The target was a gamma-glutamylcyclotransferase family protein from Cyanophyceae.

Target sequence: MQPTTVVFVYGSLLRGGQYHSLLQGAEFLGTDSLNHIDLYSLGPYPMAVRGRNRLYGECYRIPLSLLPRLDELEDHPRVYERQWVQLDSGTFAWVYLGRPEQVQGCSLIPSGRWLVRDQSGA

Starting minibinder, 78 residues: QLSEKERRRLEFRRASPRRRGLIKAFALYEKAGGKITPEVREYLGLSGPNQDELTKRWFERNYDKLAEFKEAEEEDLQ

Co-folded model of the target and the binder:
């Protein structure tokens, strides 16, 4: 049996997002949220940082062996720092967060929800 | 020490999958004459015209750096 971990994703790894296929075969655990996080748009992708709002996303159980590939995607720890957090549901998960200086001049997304392409129009 | 060109080639070789994907999206954007076309939108997973505008601004803000990385990628393919 392969060791597993839980990741909370909120951007390009979401269902419909650019890199969701990296989670192919992972167990979807449901939607969740994380308090005290501000979500910013960098343009082509988002960055969440510590703040005052609430971040919304999806939880997945993944093989532990997949974590290095996610780290590579997110350029951890140089760009995003992976942090172990307790989500609003009580579930513990890894989340990729940036730092406040990385979002200076970027647009806040007040809803805390990154919108991804819906297949309905395709 | 490394020249500016050599430093940028090294930085490109260490680029994350996300950064490499952004360079490809930028190449599509440039090919289209600086437009967020359906091809660019699909590649990036963008939703709605607000994301299009923010993405266009991001490409323009980072234009010189993206162009240099694209050039380095083309040289590595030779």
């Amino acid at each position: 049996m392969q060791p597993t971990t839980v990741v909370f994703v909120y951007g390009s790894l979401l269902r419909g997002g650019q890199y969701h296929s990296l989670l192919q075969g992972a167990e979807f655990l449901g939607t969740d949220s994380l308090n005290h996080i501000d979500l910013y748009s960098l343009g082509p992708y988002p960055m969440a940082v510590r703040g005052r709002n609430r971040l919304y996303g999806e939880c997945y159980r993944i093989p532990l062996s997949l974590l290095p590939r996610l780290d590579e995607l997110e350029d951890h720890p140089r760009v995003y720092e992976r942090q172990w957090v307790q989500l609003d549901s009580g579930t513990f998960a890894w989340v990729y967060l940036g730092r406040p200086e990385q979002v200076q001049g970027c647009s806040l997304i007040p809803s805390g929800r990154w919108l991804v392409r819906d297949q309905s129009g395709a | 020490q490394l020249s500016e060109k050599e430093r940028r080639r090294l930085e490109f070789r260490r680029a994350s999958p996300r950064r490499r994907g952004l360079i490809k999206a930028f190449a599509l954007y440039e090919k289209a004459g600086g437009k967020i076309t359906p091809e660019v939108r699909e590649y990036l997973g963008l939703s709605g015209p607000n994301q299009d505008e923010l993405t266009k601004r991001w490409f323009e803000r980072n234009y010189d750096k993206l162009a240099e990385f694209k050039e380095a990628e083309e040289e590595d393919l030779q």

The site consisted mostly of target loops, with a nonpolar patch at Leu42, Pro44 and Tyr45 and polar groups at Ser12, Gln18 and Arg117. A helical stretch contributed Glu72, Leu73 and Glu74. All structures and binding effects were predicted computationally, and none was measured. Each mutant was compared with its parent, the best design up to that point.

## Mutant 1: L44S and G45Q

Binder Leu44 rested against target Pro44, while binder Gly45 grazed target Gly16, Val116 and Arg117. The predicted effect of L44S with G45Q on binding was strongly negative. No reliable complex was obtained. Lost nonpolar contact or a crowded loop could have been responsible.

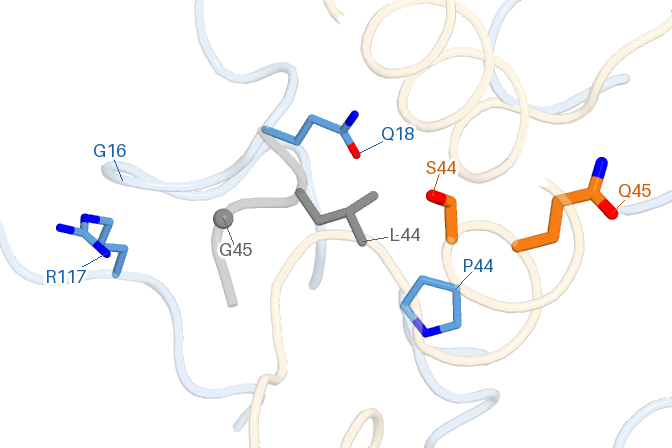
L44S and G45Q overlaid on the parent's pose near target Gly16, Gln18, Pro44 and Arg117, with old side chains gray, new ones orange and target residues blue. Only one of the repeated predictions is pictured each time, with dashes for its possible hydrogen bonds; only those that persist from model to model count as bonds in the text.

## Mutant 2: P17K and S47Y

Binder Pro17 contacted target Glu72 and Leu73, and binder Ser47 met target Leu115 and Val116. Together, P17K and S47Y were predicted to weaken binding greatly. The binder could not be placed with confidence, and either larger side chain may have fitted poorly.

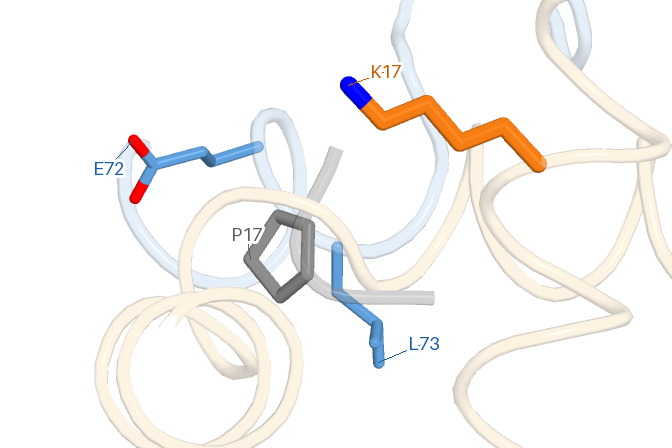
P17K overlaid on the parent's pose beside target Glu72 and Leu73.

## Mutant 3: R18Q

Binder Arg18 engaged the target through a hydrogen bond to Ser12, a salt bridge with Glu74 and packing against Tyr45 and Leu73. Following R18Q, predicted binding was sharply reduced. The pose was uncertain, but the shorter, neutral glutamine could not have preserved the salt bridge.

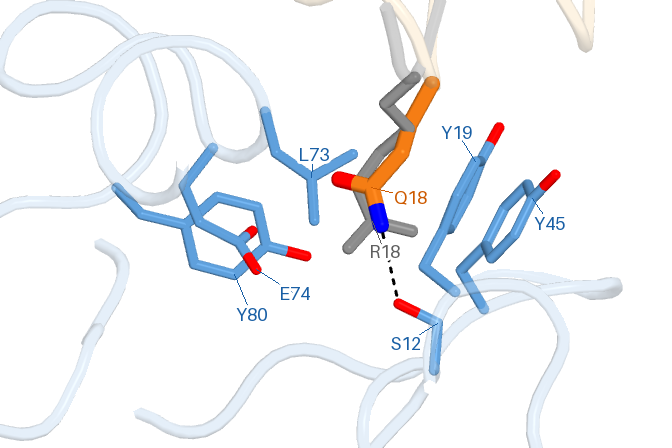
R18Q among target Ser12, Tyr19, Tyr45, Leu73 and Glu74.

## Mutant 4: L22I and Y43T

Binder Leu22 lay against target Pro44 and Tyr45, and the backbone of binder Tyr43 hydrogen-bonded to target Gln18. The sequence containing L22I and Y43T was predicted to bind more loosely. No dependable pose emerged. Both mutations put β-branched residues into helices, which may have disturbed local packing.

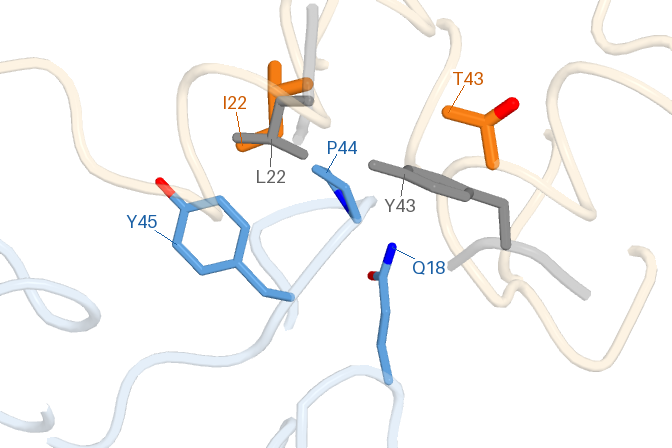
L22I and Y43T with target Gln18, Pro44 and Tyr45.

## Mutant 5: R18M

Methionine replaced binder Arg18, the partner of target Ser12 and Glu74. The computed effect of R18M on binding was strongly negative. The binding mode was unresolved, suggesting that a long nonpolar chain could not substitute for arginine's charged tip.

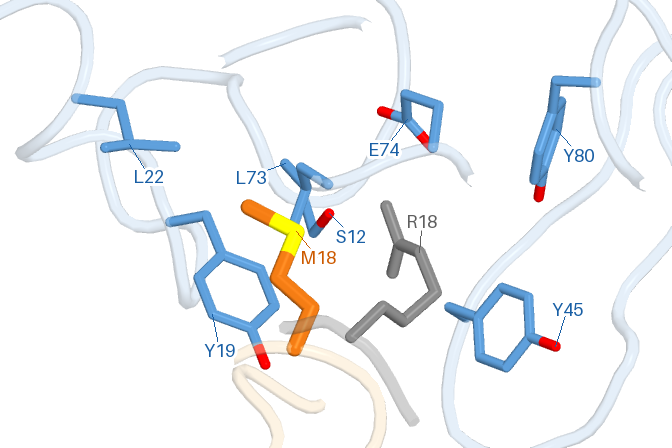
R18M overlaid on the parent's pose near target Ser12, Tyr45, Leu73 and Glu74.

## Mutant 6: G21D and W58F

Binder Gly21 only brushed target Tyr19, while binder Trp58 covered target Leu42 and Pro44. G21D with W58F improved predicted binding, and this mutant became the parent. Asp21 packed against target Tyr19 and hydrogen-bonded to it, and Phe58 kept the Pro44 contact. Packing was lost between binder Arg18 and target Leu73, and between binder Leu44 and target Pro44. The new hydrogen bond plausibly helped, although neither mutation was tested alone.

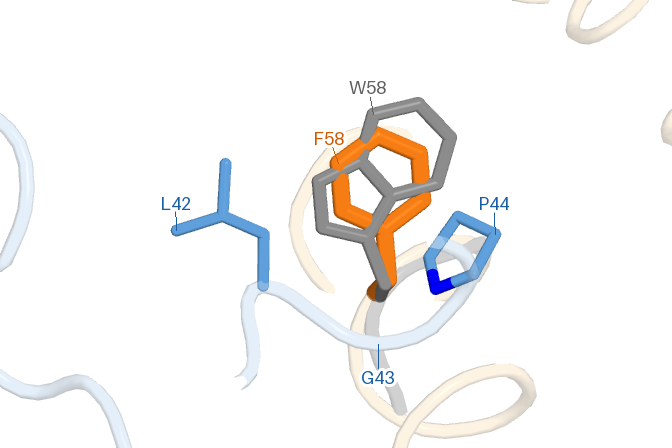
W58F beside target Leu42, Gly43 and Pro44.

## Mutant 7: L44V

Binder Leu44 now made only glancing contact with target Gln18 and Pro44. Following L44V, modelled binding was greatly reduced. No reliable pose was found, and such light contacts did not explain the loss. Leucine may have supported the binder's third helix better than valine or serine.

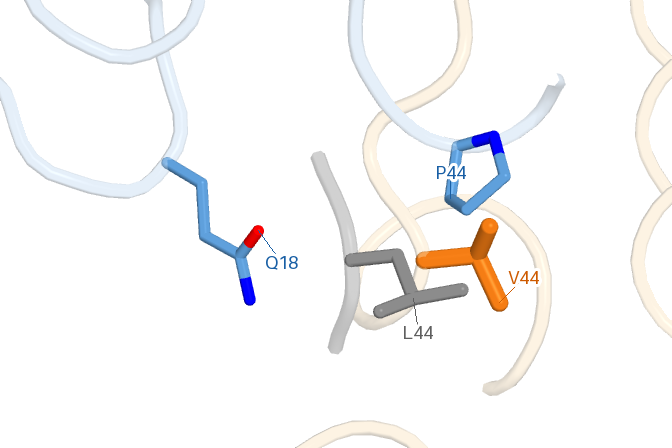
L44V overlaid on the parent's pose near target Gln18 and Pro44.

## Mutant 8: R41D

Binder Arg41, in the third helix, had no consistent target contact. The sequence containing R41D was predicted to bind about as tightly as the parent and was not carried forward. Asp41 formed a salt bridge with target Arg117. New hydrogen bonds joined the binder's Leu46 backbone to Arg117, and binder Gln51 to the target's Gly43 backbone. The cost of desolvating these groups may have offset their pairing.

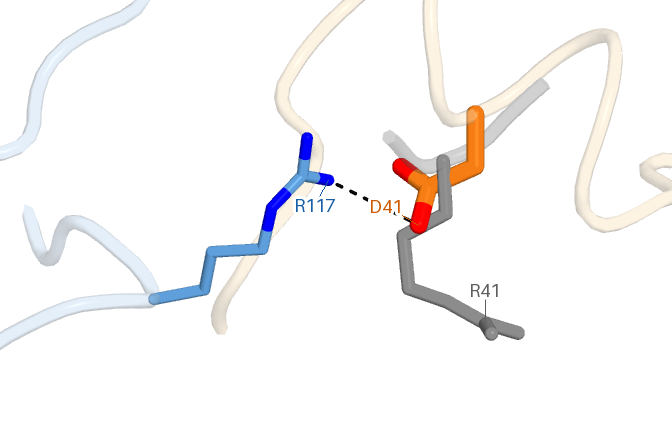
R41D with target Arg117.

## Mutant 9: Y43Q

Binder Tyr43 used its backbone to hydrogen-bond to target Gln18. The predicted effect of Y43Q on binding was positive, and the mutation was retained. Gln43 preserved that bond, and binder Gln51 gained one to the backbone of target Gly43. The benefit was probably indirect, perhaps because glutamine suits a helix better than tyrosine or threonine.

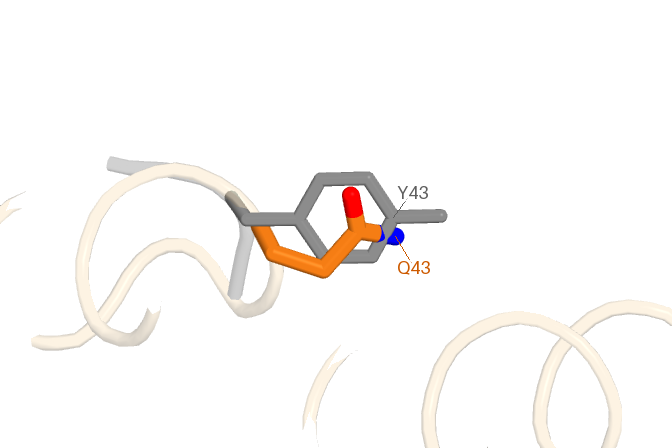
Y43Q, with no target residue near enough to be drawn.

## Mutant 10: L54Q and R61V

Binder Leu54 sat against target Ser107, and binder Arg61 lightly touched target Leu42. L54Q with R61V weakened predicted binding. Gln54 hydrogen-bonded to target Ser41, Val61 made no lasting contact, and binder Asp21 lost its packing against target Tyr19. The added bond apparently did not repay the lost packing, though valine may also have destabilized the fourth helix.

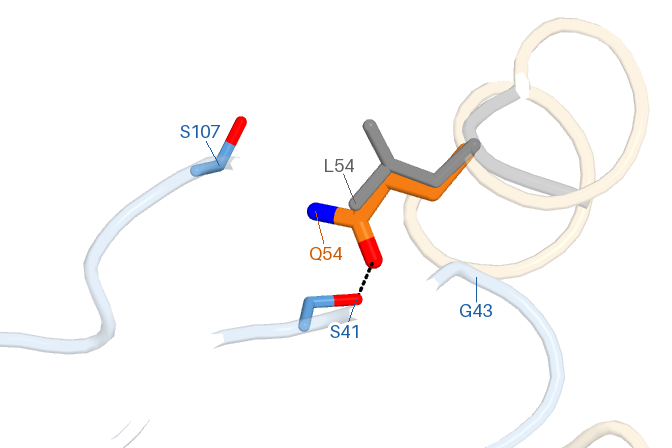
L54Q near target Ser41, Gly43 and Ser107.

## Mutant 11: P17H

Binder Pro17 began the second helix, against target Glu72 and Leu73. Following P17H, computed binding was sharply reduced. Histidine's contacts could not be assigned with confidence. Proline's compact, rigid ring may have been needed to seat this end of the helix.

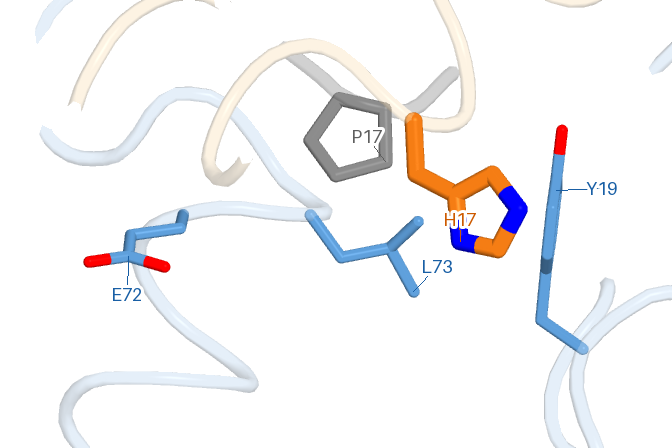
P17H with target Tyr19, Glu72 and Leu73.

## Mutant 12: R18A

In this parent, binder Arg18 linked target Ser12 and Glu74 while lying against target Tyr19 and Tyr45. The sequence containing R18A was predicted to bind far more loosely. It gave no trustworthy complex, presumably because a methyl group could neither fill the space nor reach the polar partners.

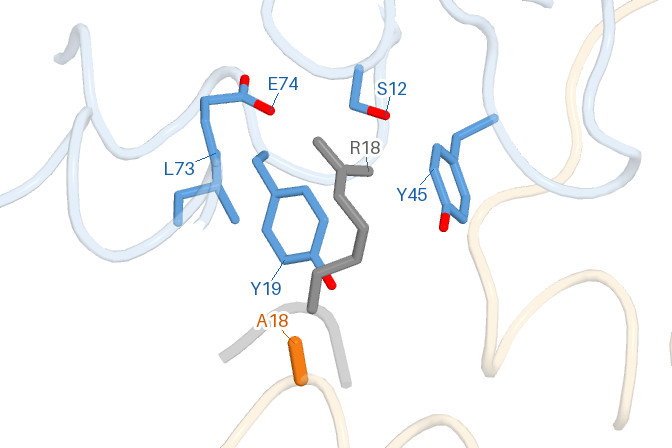
R18A overlaid on the parent's pose among target Ser12, Tyr19, Tyr45 and Glu74.

## Mutant 13: R18K

Lysine, also positively charged, replaced binder Arg18 beside target Ser12 and Glu74. The modelled effect of R18K on binding was strongly negative. Lys18 kept the Glu74 salt bridge, contacted target Tyr19, Tyr45 and Leu73, and hydrogen-bonded to Tyr45 through its own backbone. However, the Ser12 bond disappeared, as did the packing of binder Asp21 and Phe58 against target Tyr19 and Tyr45, respectively. Arginine's flat guanidinium group, with its several hydrogen-bond donors, thus seemed to supply more than charge.

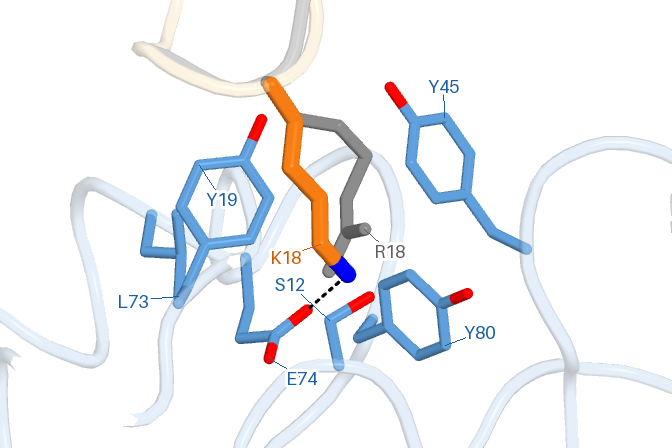
R18K among target Ser12, Tyr19, Tyr45, Leu73 and Glu74.

## Mutant 14: R18M and L46T

Binder Arg18 paired with target Ser12 and Glu74, and binder loop residue Leu46 touched target Pro44. R18M with L46T was predicted to weaken binding greatly. The pose was undetermined. R18M alone had been similarly damaging in an earlier parent, so the contribution of L46T remained unclear.

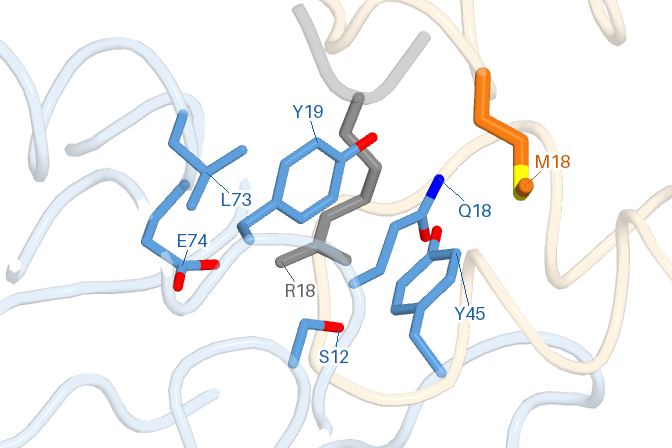
R18M overlaid on the parent's pose near target Ser12, Gln18, Tyr19, Tyr45 and Glu74.

## Mutant 15: S16F and L22S

Binder Ser16 skimmed target Glu72 and Leu73, while binder Leu22 rested on target Pro44 and Tyr45. Following S16F and L22S, predicted binding was greatly reduced. No convincing placement emerged. Ser22 probably left the nonpolar patch poorly covered, and Phe16 may have added crowding.

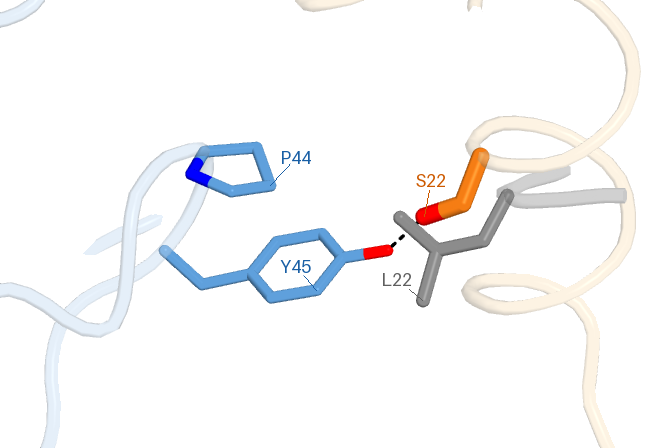
L22S beside target Pro44 and Tyr45.

## Mutant 16: P17Y

Tyrosine replaced binder Pro17, which adjoined target Glu72 and Leu73. The sequence containing P17Y was expected to bind much more loosely. As with histidine, the pose was unreliable, consistent with a need for a small, rigid residue here.

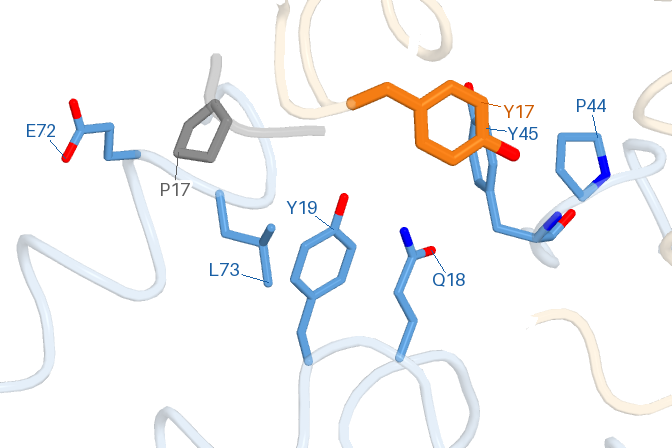
P17Y overlaid on the parent's pose near target Tyr19, Tyr45, Glu72 and Leu73.

## Mutant 17: F58S

Binder Phe58 lay against target Pro44 and Tyr45. The predicted effect of F58S on binding was strongly negative. Ser58 hydrogen-bonded to the backbone of target Leu42, but binder Leu22 lost its packing against both Pro44 and Tyr45. The aromatic ring likely held together a nonpolar cluster that a polar bond could not replace.

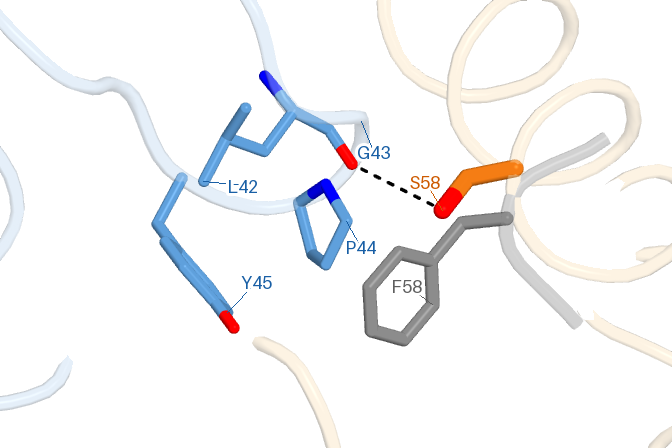
F58S with target Leu42, Gly43, Pro44 and Tyr45.

## Mutant 18: T55I and E73A

In the binder's fourth helix, Thr55 touched target Pro44, whereas Glu73 had no persistent target contact. T55I with E73A improved predicted binding, and both were kept. Ile55 packed against target Gly43 and Pro44, and the backbone of binder Pro17 gained a hydrogen bond to target Tyr19. Binder Gln51 switched its hydrogen bond from target Gly43 to Ser41, and binder Leu46 lost contact with Pro44. A close approach of like charges, binder Arg19 and target Arg78, also disappeared. Fuller nonpolar coverage and less repulsion may have helped, but neither mutation was isolated.

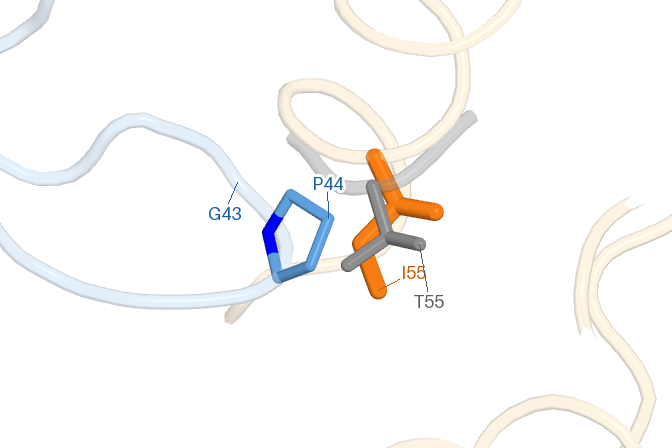
T55I beside target Gly43 and Pro44.

## Final design and target preferences

Mutant 18 was the best design overall. It carried G21D, Y43Q, T55I, W58F and E73A, had a confidently modelled interface, and was predicted to bind far better than the start.

Final sequence: QLSEKERRRLEFRRASPRRRDLIKAFALYEKAGGKITPEVREQLGLSGPNQDELIKRFFERNYDKLAEFKEAAEEDLQ

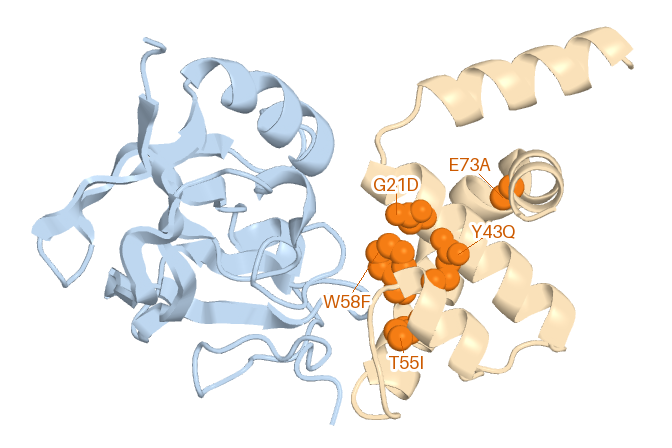
The final complex, with the target pale blue, the binder pale orange and side chains that differ from the start as orange spheres.

The predictions most clearly favored arginine at binder position 18, joining target Ser12 and Glu74 alongside Tyr19 and Tyr45, with proline just before it. Over the target's Gly43, Pro44 and Tyr45 patch, they favored a nonpolar set of binder residues: Leu22, Leu44, Ile55 and an aromatic ring at 58. Glutamine was preferred at binder position 43. The favored design also paired binder Asp21 with target Tyr19, binder Glu42 with target Arg117, binder Gln51 with target Ser41, and binder Leu54 with target Ser107, though none of these positions was varied alone.

The predictions argued against replacing binder Arg18, even with lysine, placing bulky residues at 17, shortening Leu44, or exchanging nonpolar contacts for polar ones. An extra hydrogen bond or salt bridge did not by itself ensure better predicted binding.